Side-chain swaps in a minibinder against an aminoglycoside phosphotransferase domain protein

The starting design was a minibinder of 84 residues, and its target was an aminoglycoside phosphotransferase domain-containing protein from Bacillaceae.

Target sequence: MELLLGNVDKLYEWNAAANKANKLLSANLVISHRDLDPKNVLWHKDNPVLIDWESAGYVNPVHDVIETALYWSEDEDGNVEKERFFAFINGYKQKYGEIHADWSTVLENGYLGKLDWLEYNLKRSLWIECTDEEEQRMGTVQAVETIKELKNYSEAISRLVAWLKNEE

Starting design: MARRKDFFEMSPEEKEEIWLAWLEDFFPNADKEDLREAAKKLNDFEERRDRITKLDSIDFLLDFLRDLLDAEEDDRRRRRRRRR

This is the structural model for those sequences.
């Protein structure tokens, strides 16, 4: 709980920015897997098979591409590797064409998934959305980890926006 | 889920006591009066949560936790002064 208290003003700011960005991006939504982490892709004879569709839903396509690119480009420490990031994005552009976006808005929208996960886990931690003590304890652990992830993301946004603008 | 299902069928007064017991575990330094006020806020939130936006839900949770942690610290300091 001390981590929450030390970051509460930032959490408000991130929530406001994310919801403003989401409102701007909500005019164009597609159905997506929404959890295309490398762990959710199996390979059969060079053909990808997507698993774990529990998170599927409607999402802005540019946000979906960027979020997926982040997942596939992060190293063991959670740092985004620029070459892998743009390898993914350039592969997408080759298939679907040029991307035109307000990159600050797209990346601020990137707080939403983490804030949704934080909300879920805070509700588990508070016994609002859990079934047993193990689930409640996991809610507390995941809330702490998610706040750390939000902090790391917030420190990376300016660099990611600069990368995306320079590569346009 | 069975525990959650039984909880939904309880009266507001019964729910408040359940919240109070759980909050005592998380906030051992908070006075029971502060925990009971927090339990009432959770009851109100639970009754409205399906009708509020995600923005409002996150803002409520942040407000709730900030206010309760601040109250717990104030309660703890008051008890320490009384014991010295």
């Amino acid at each position: 709980m001390e981590l929450l208290l030390g970051n509460v003003d930032k959490l408000y700011e991130w929530n406001a920015a994310a919801n403003k960005a989401n409102k701007l991006l909500s005019a164009n939504l597609v159905i997506s897997h929404r959890d295309l982490d490398p762990k959710n892709v199996l390979w059969h004879k060079d053909n990808p098979v997507l698993i774990d569709w529990e998170s599927a839903g409607y999402v802005n396509p540019v946000h979906d591409v960027i979020e997926t690119a982040l997942y596939w480009s992060e190293d063991e420490d959670g740092n985004v590797e620029k070459e892998r990031f743009f390898a993914f994005i350039n592969g997408y552009k080759q298939k679907y064409g040029e991307i035109h976006a307000d990159w600050s808005t797209v990346l601020e929208n990137g707080y939403l998934g983490k804030l949704d996960w934080l909300e879920y886990n805070l509700k588990r931690s508070l016994w609002i959305e859990c079934t047993d003590e193990e689930e409640q304890r996991m809610g507390t652990v995941q809330a702490v980890e998610t706040i750390k992830e939000l902090k790391n993301y917030s420190e990376a946004i300016s660099r990611l926006v600069a990368w995306l603008k320079n590569e346009e | 889920m069975a525990r959650r299902k039984d909880f939904f069928e309880m009266s507001p007064e019964e729910k408040e006591e359940i919240w109070l017991a759980w909050l005592e575990d998380f906030f051992p330094n908070a006075d029971k009066e502060d925990l009971r006020e927090a339990a009432k806020k959770l009851n109100d939130f639970e009754e409205r949560r399906d009708r509020i936006t995600k923005l409002d839900s996150i803002d409520f949770l942040l407000d709730f936790l900030r206010d309760l942690l601040d109250a717990e610290e104030d309660d703890r300091r008051r008890r320490r002064r009384r014991r010295r």

The binder's third helix laid I58, L61, L62, F64 and L65 along a leucine-rich surface of the target's helices, while binder K54 and S57 engaged target E119. The first two helices reached the target loop carrying W127, I128 and E129. All structures and binding changes here were computed, and none was measured. Each variant was built on the best design so far, called the template.

1. The F45M/K54M variant looked like a far worse binder than the template in the prediction. Binder F45 had rested against target K123 and I128, and binder K54 had formed a salt bridge with target E119. Methionine offers neither a ring nor a charge, but no reliable pose emerged to show what mattered.

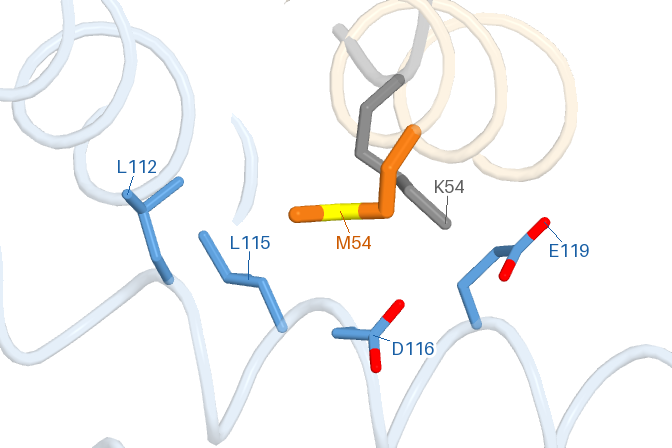
K54M, with the old side chain gray and the new one orange, beside target L115, D116 and E119 in blue. Here and below, any dashes link polar atoms that lie close in one sampled model; the description keeps to bonds found in a majority of the models.

2. The R49F/F64M/L65V variant was expected to bind far less avidly than the template. Binder R49 had paired with target E129, while binder F64 and L65 had both covered target L126. The complex was uncertain, so a lost salt bridge and poorer hydrophobic cover were only possible causes.

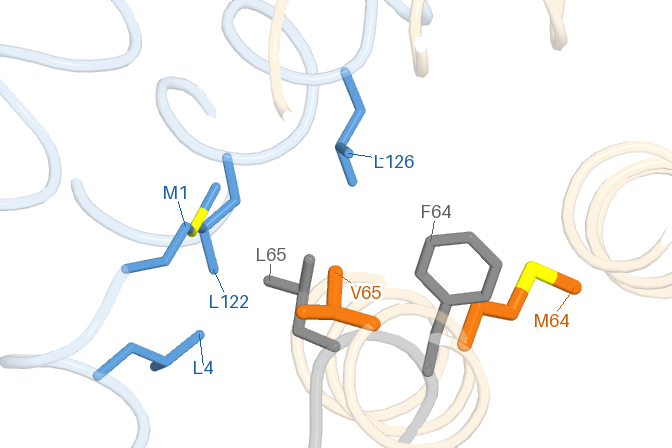
L65V and F64M, overlaid on the earlier pose, near target L4, L122 and L126.

3. The predicted effect of M1E, R49L and L62N on binding was strongly negative. The original residues had met target T131, E129 and the L11/Y12 pair, respectively. No dependable pose resulted, though a polar asparagine plausibly suited the L11/Y12 patch poorly.

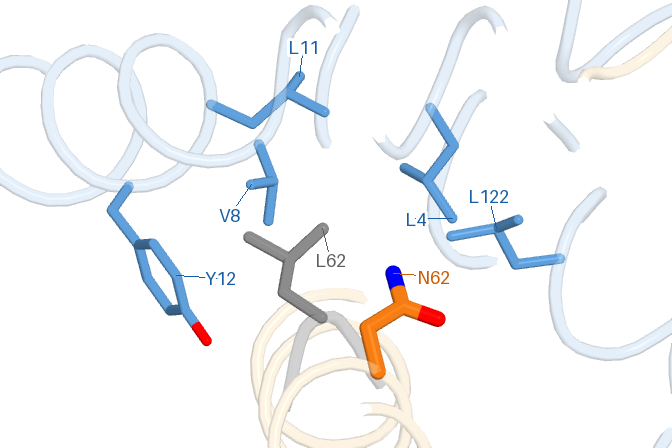
L62N, overlaid on the earlier pose, near target V8, L11 and Y12.

4. The computed affinity of the W19T/I58Y variant came out far behind the template's. Binder W19 had covered target W127 and I128, and binder I58 had nestled among target N15, L115 and E119. Threonine may have been too small or tyrosine too bulky, but the variant could not be placed with confidence.

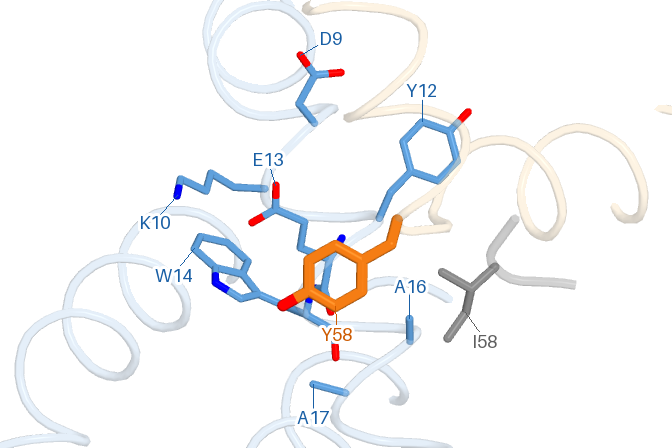
I58Y, overlaid on the earlier pose, near target Y12, E13 and A16.

5. Benchmarked against the template, the R4Y/L61Y variant ranked far lower for predicted binding. Binder R4 had hydrogen-bonded to the backbone of target I128, and binder L61 had fitted against target E119, L122 and K123. A ring might have crowded the latter site, though no trustworthy pose was available to confirm it.

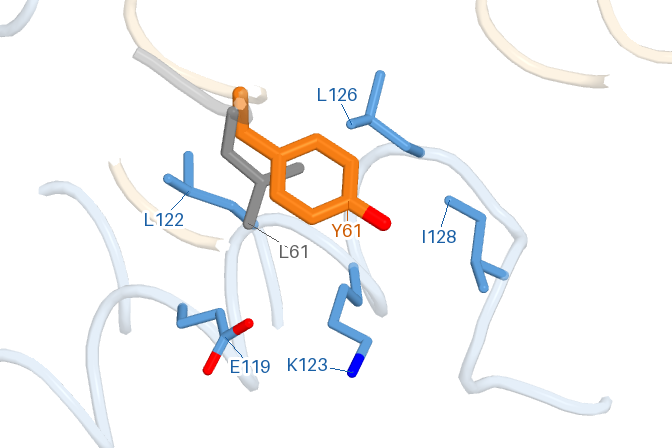
L61Y beside target E119, L122 and K123.

6. The R3F/R4Q/R49P/D59G variant was predicted to bind far less tightly than the template. The first three positions had touched the target's W127–E129 stretch, and binder D59 had hydrogen-bonded to target N15. The new contacts were unresolved, but proline and glycine may have destabilized the second and third helices.

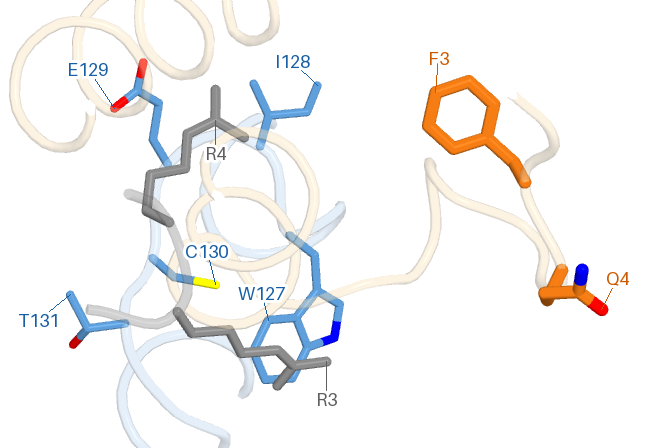
R4Q and R3F, overlaid on the earlier pose, near target W127, I128 and E129.

7. The K54Q/D59N variant looked like a far better binder than the template when modelled. On the third helix, Q54 gave up the salt bridge to target E119 and leaned on target D116. Binder N59 kept the hydrogen bond to target N15 and also touched target Y12. Neutral amides, which cost less to shield from water than charges, perhaps suited these sites, although neither swap was tested alone. This variant became the template.

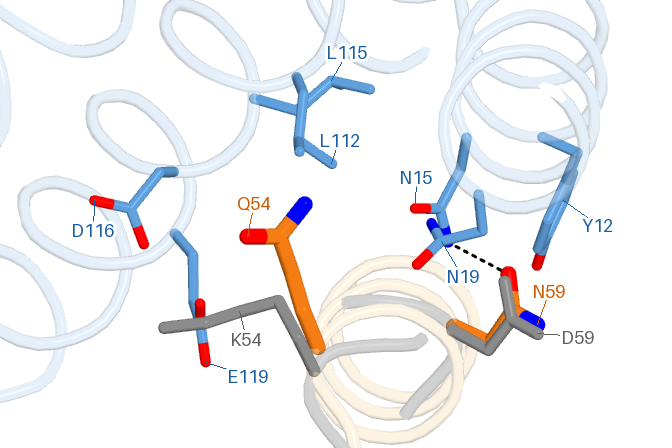
K54Q and D59N with target Y12, N15, D116 and E119.

8. The F45L/L61G/L62K/F64L variant was expected to bind much less avidly than the template. Together, the old side chains had covered target L11, Y12, L122, L126 and I128, among others. Shrinking three and charging the fourth probably eroded the hydrophobic face, though no convincing complex was obtained.

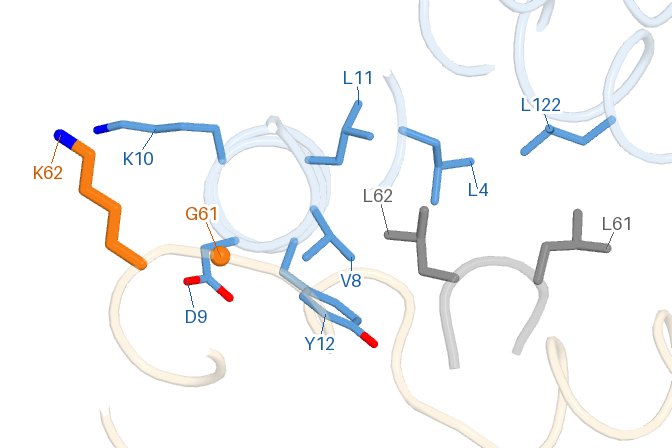
L61G and L62K, overlaid on the earlier pose, near target L11, Y12 and L122.

9. The computed effect of R3H, I58R and L62F on binding was sharply negative. Binder R3 had only grazed target T131, whereas binder I58 and L62 had sat against target L115 and L11, respectively. Added charge or bulk there was a plausible cause, but the pose remained uncertain.

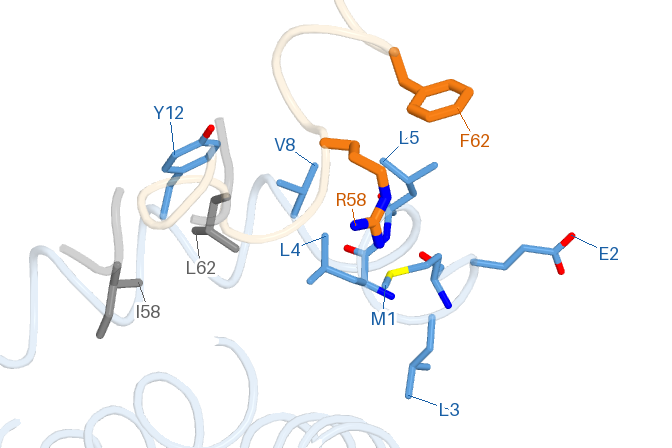
I58R and L62F, overlaid on the earlier pose, near target L4, V8 and Y12.

10. The predicted affinity of the L61M/F64W variant fell far behind the template's. Binder M61 kept leucine's partners and added target L126, which binder W64 still touched. Elsewhere, binder F8 reached target E129, but binder L65, R66 and L69 lost target L126, L5 and M1, respectively. The longer side chains may have pried that stretch of the third helix away.

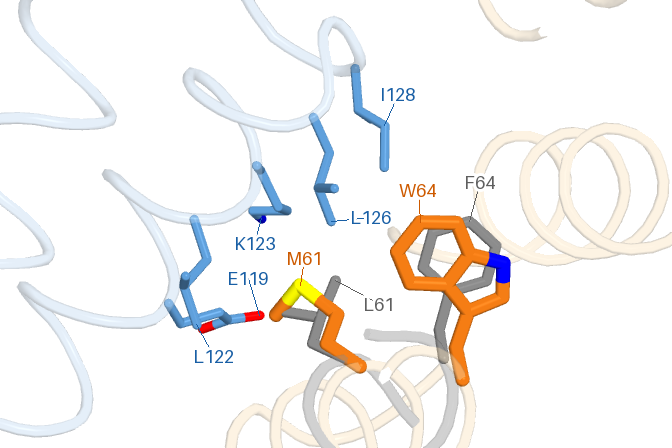
L61M and F64W beside target L122, K123 and L126.

11. Set against the template, the A2K/F7S/W22Q/L55E variant ranked higher for predicted binding. Binder loop positions 2 and 7 had no lasting target contact before or after, and binder Q22 stayed against target W127. Binder E55 kept the backbone hydrogen bond with target N15 and the contact with target N19, but no longer packed against N15. The gain may have been indirect, since binder Q54 now hydrogen-bonded to target D116 and binder L65 regained target L122. All four swaps passed into the template.

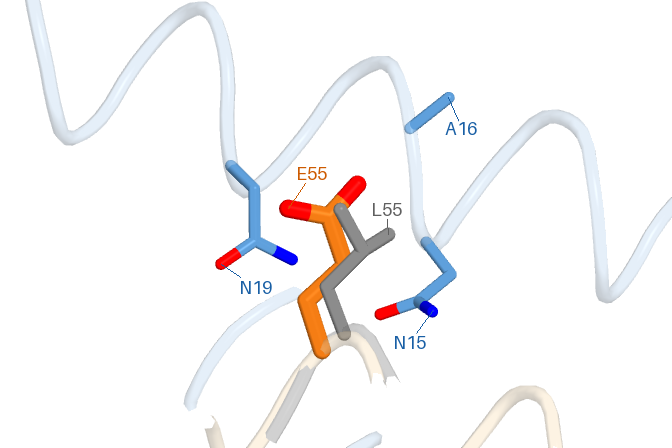
L55E beside target N15, A16 and N19.

12. The R49E/Q54I/I58E/L65M variant was predicted to bind much less tightly than the template. Binder R49 and I58 had contacted target E129 and E119, respectively, so glutamates there risked repulsion. Isoleucine also lacked the amide that had suited binder Q54 to hydrogen bonding with target D116 and E119. Without a reliable pose, these remained inferences.

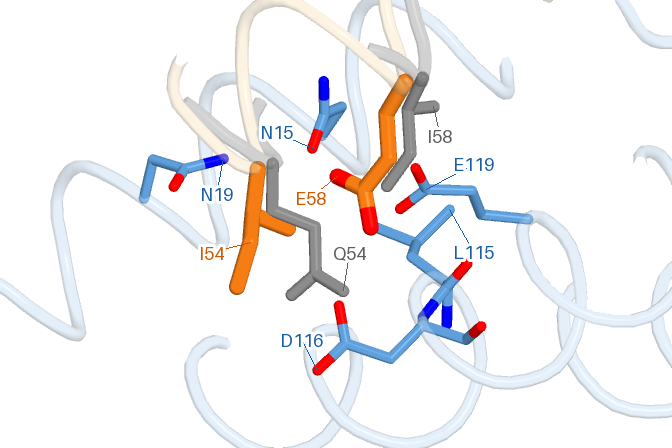
I58E and Q54I with target L115, D116 and E119.

13. The F26E/L42M/E46G/L61T variant looked like a much worse binder than the template in the model. Binder L42 and E46 had merely brushed target I128, while binder F26 had lain on target L126 and binder L61 on target E119 and L122. Polar replacements probably suited those target leucines poorly, though the variant found no clear placement.

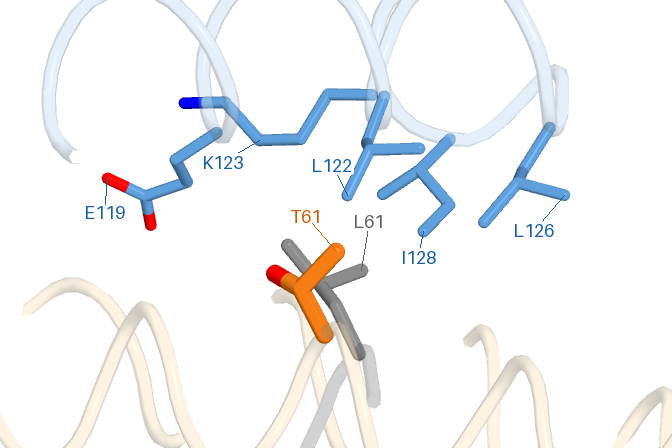
L61T beside target E119, L122 and L126.

14. The R3L/L61Q variant was expected to bind less avidly than the template. Binder position 3 had no stable contact with either side chain. Binder Q61 left target E119, kept L122, reached L126 and hydrogen-bonded to the K123 backbone. Despite this and other new contacts, binder F45 lost target K123 and binder L65 lost target L122, suggesting that the hydrogen bond did not repay the disturbed packing.

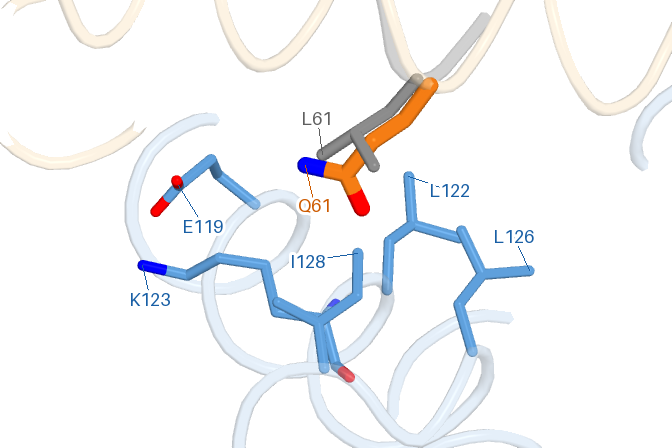
L61Q beside target L122, K123 and L126.

15. The modelled effect of R49N, E55Y, D63Y and D70S on binding was strongly negative. Binder R49 had supplied the salt bridge to target E129, E55 had met target N15 and N19, and D63 had hydrogen-bonded to target Y12. Binder D70 had hardly reached target L5. With the new pose in doubt, the contacts could not single out a cause.

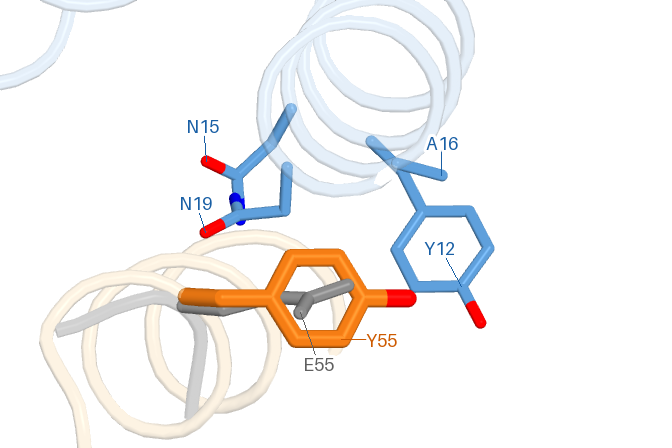
E55Y beside target Y12, N15 and N19.

16. The computed affinity of the F26L/E55A/S57D/I58V variant came out behind the template's. Binder L26 and A55 kept their predecessors' contacts. Binder D57 gained a salt bridge with target K123 but traded a hydrogen bond to target E119 for a close approach of like charges. The shorter binder V58 lost target L115 and E119. Either change could have explained the decline.

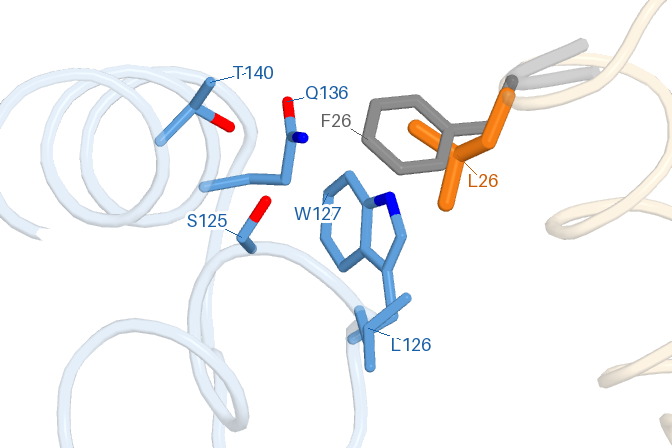
F26L beside target S125, L126 and W127.

17. Benchmarked against the template, the S7I/W19F/I58L variant ranked higher for predicted binding. Binder I7, like the serine before it, made no lasting contact. Binder F19 kept target W127 and I128 and added L126, while binder L58 kept isoleucine's partners and added target L118. Binder Q22 also gained hydrogen bonds to target W127 and Q136. A closer fit at these sites may have outweighed the contacts lost by binder L65 and L69. All three swaps were kept.

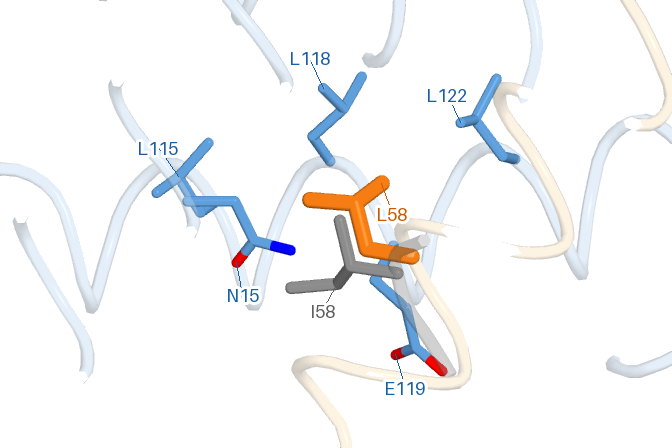
I58L with target N15, L115, L118 and E119.

That variant was the best overall, with a confidently modelled interface and far better predicted binding than the start. It carried A2K, F7I, W19F, W22Q, K54Q, L55E, I58L and D59N.

Final design: MKRRKDIFEMSPEEKEEIFLAQLEDFFPNADKEDLREAAKKLNDFEERRDRITQEDSLNFLLDFLRDLLDAEEDDRRRRRRRRR

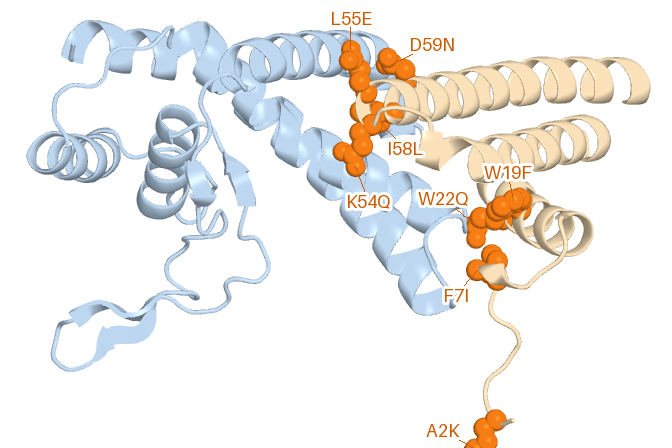
The final complex, with the target pale blue, the binder pale orange and the side chains that differ from the start as orange spheres.

Because the swaps always came in groups, the preferences of single positions were inferred. On the binder's third helix, the predictions favored a hydrophobic face of leucines at 58, 61, 62 and 65, with phenylalanine at 64. Around it they favored polar side chains: neutral amides at 54 and 59, serine at 57 for target E119, and aspartate at 63 for target Y12. Facing the target's L126–E129 stretch, they favored phenylalanines at binder positions 19, 26 and 45, glutamine at 22, and arginine at 49 to pair with target E129.

The predictions went against variants that replaced binder L61 or R49, put charged, polar or aromatic side chains at 58 or 62, brought acids close to target E119, or placed glycine or proline within the binder's helices.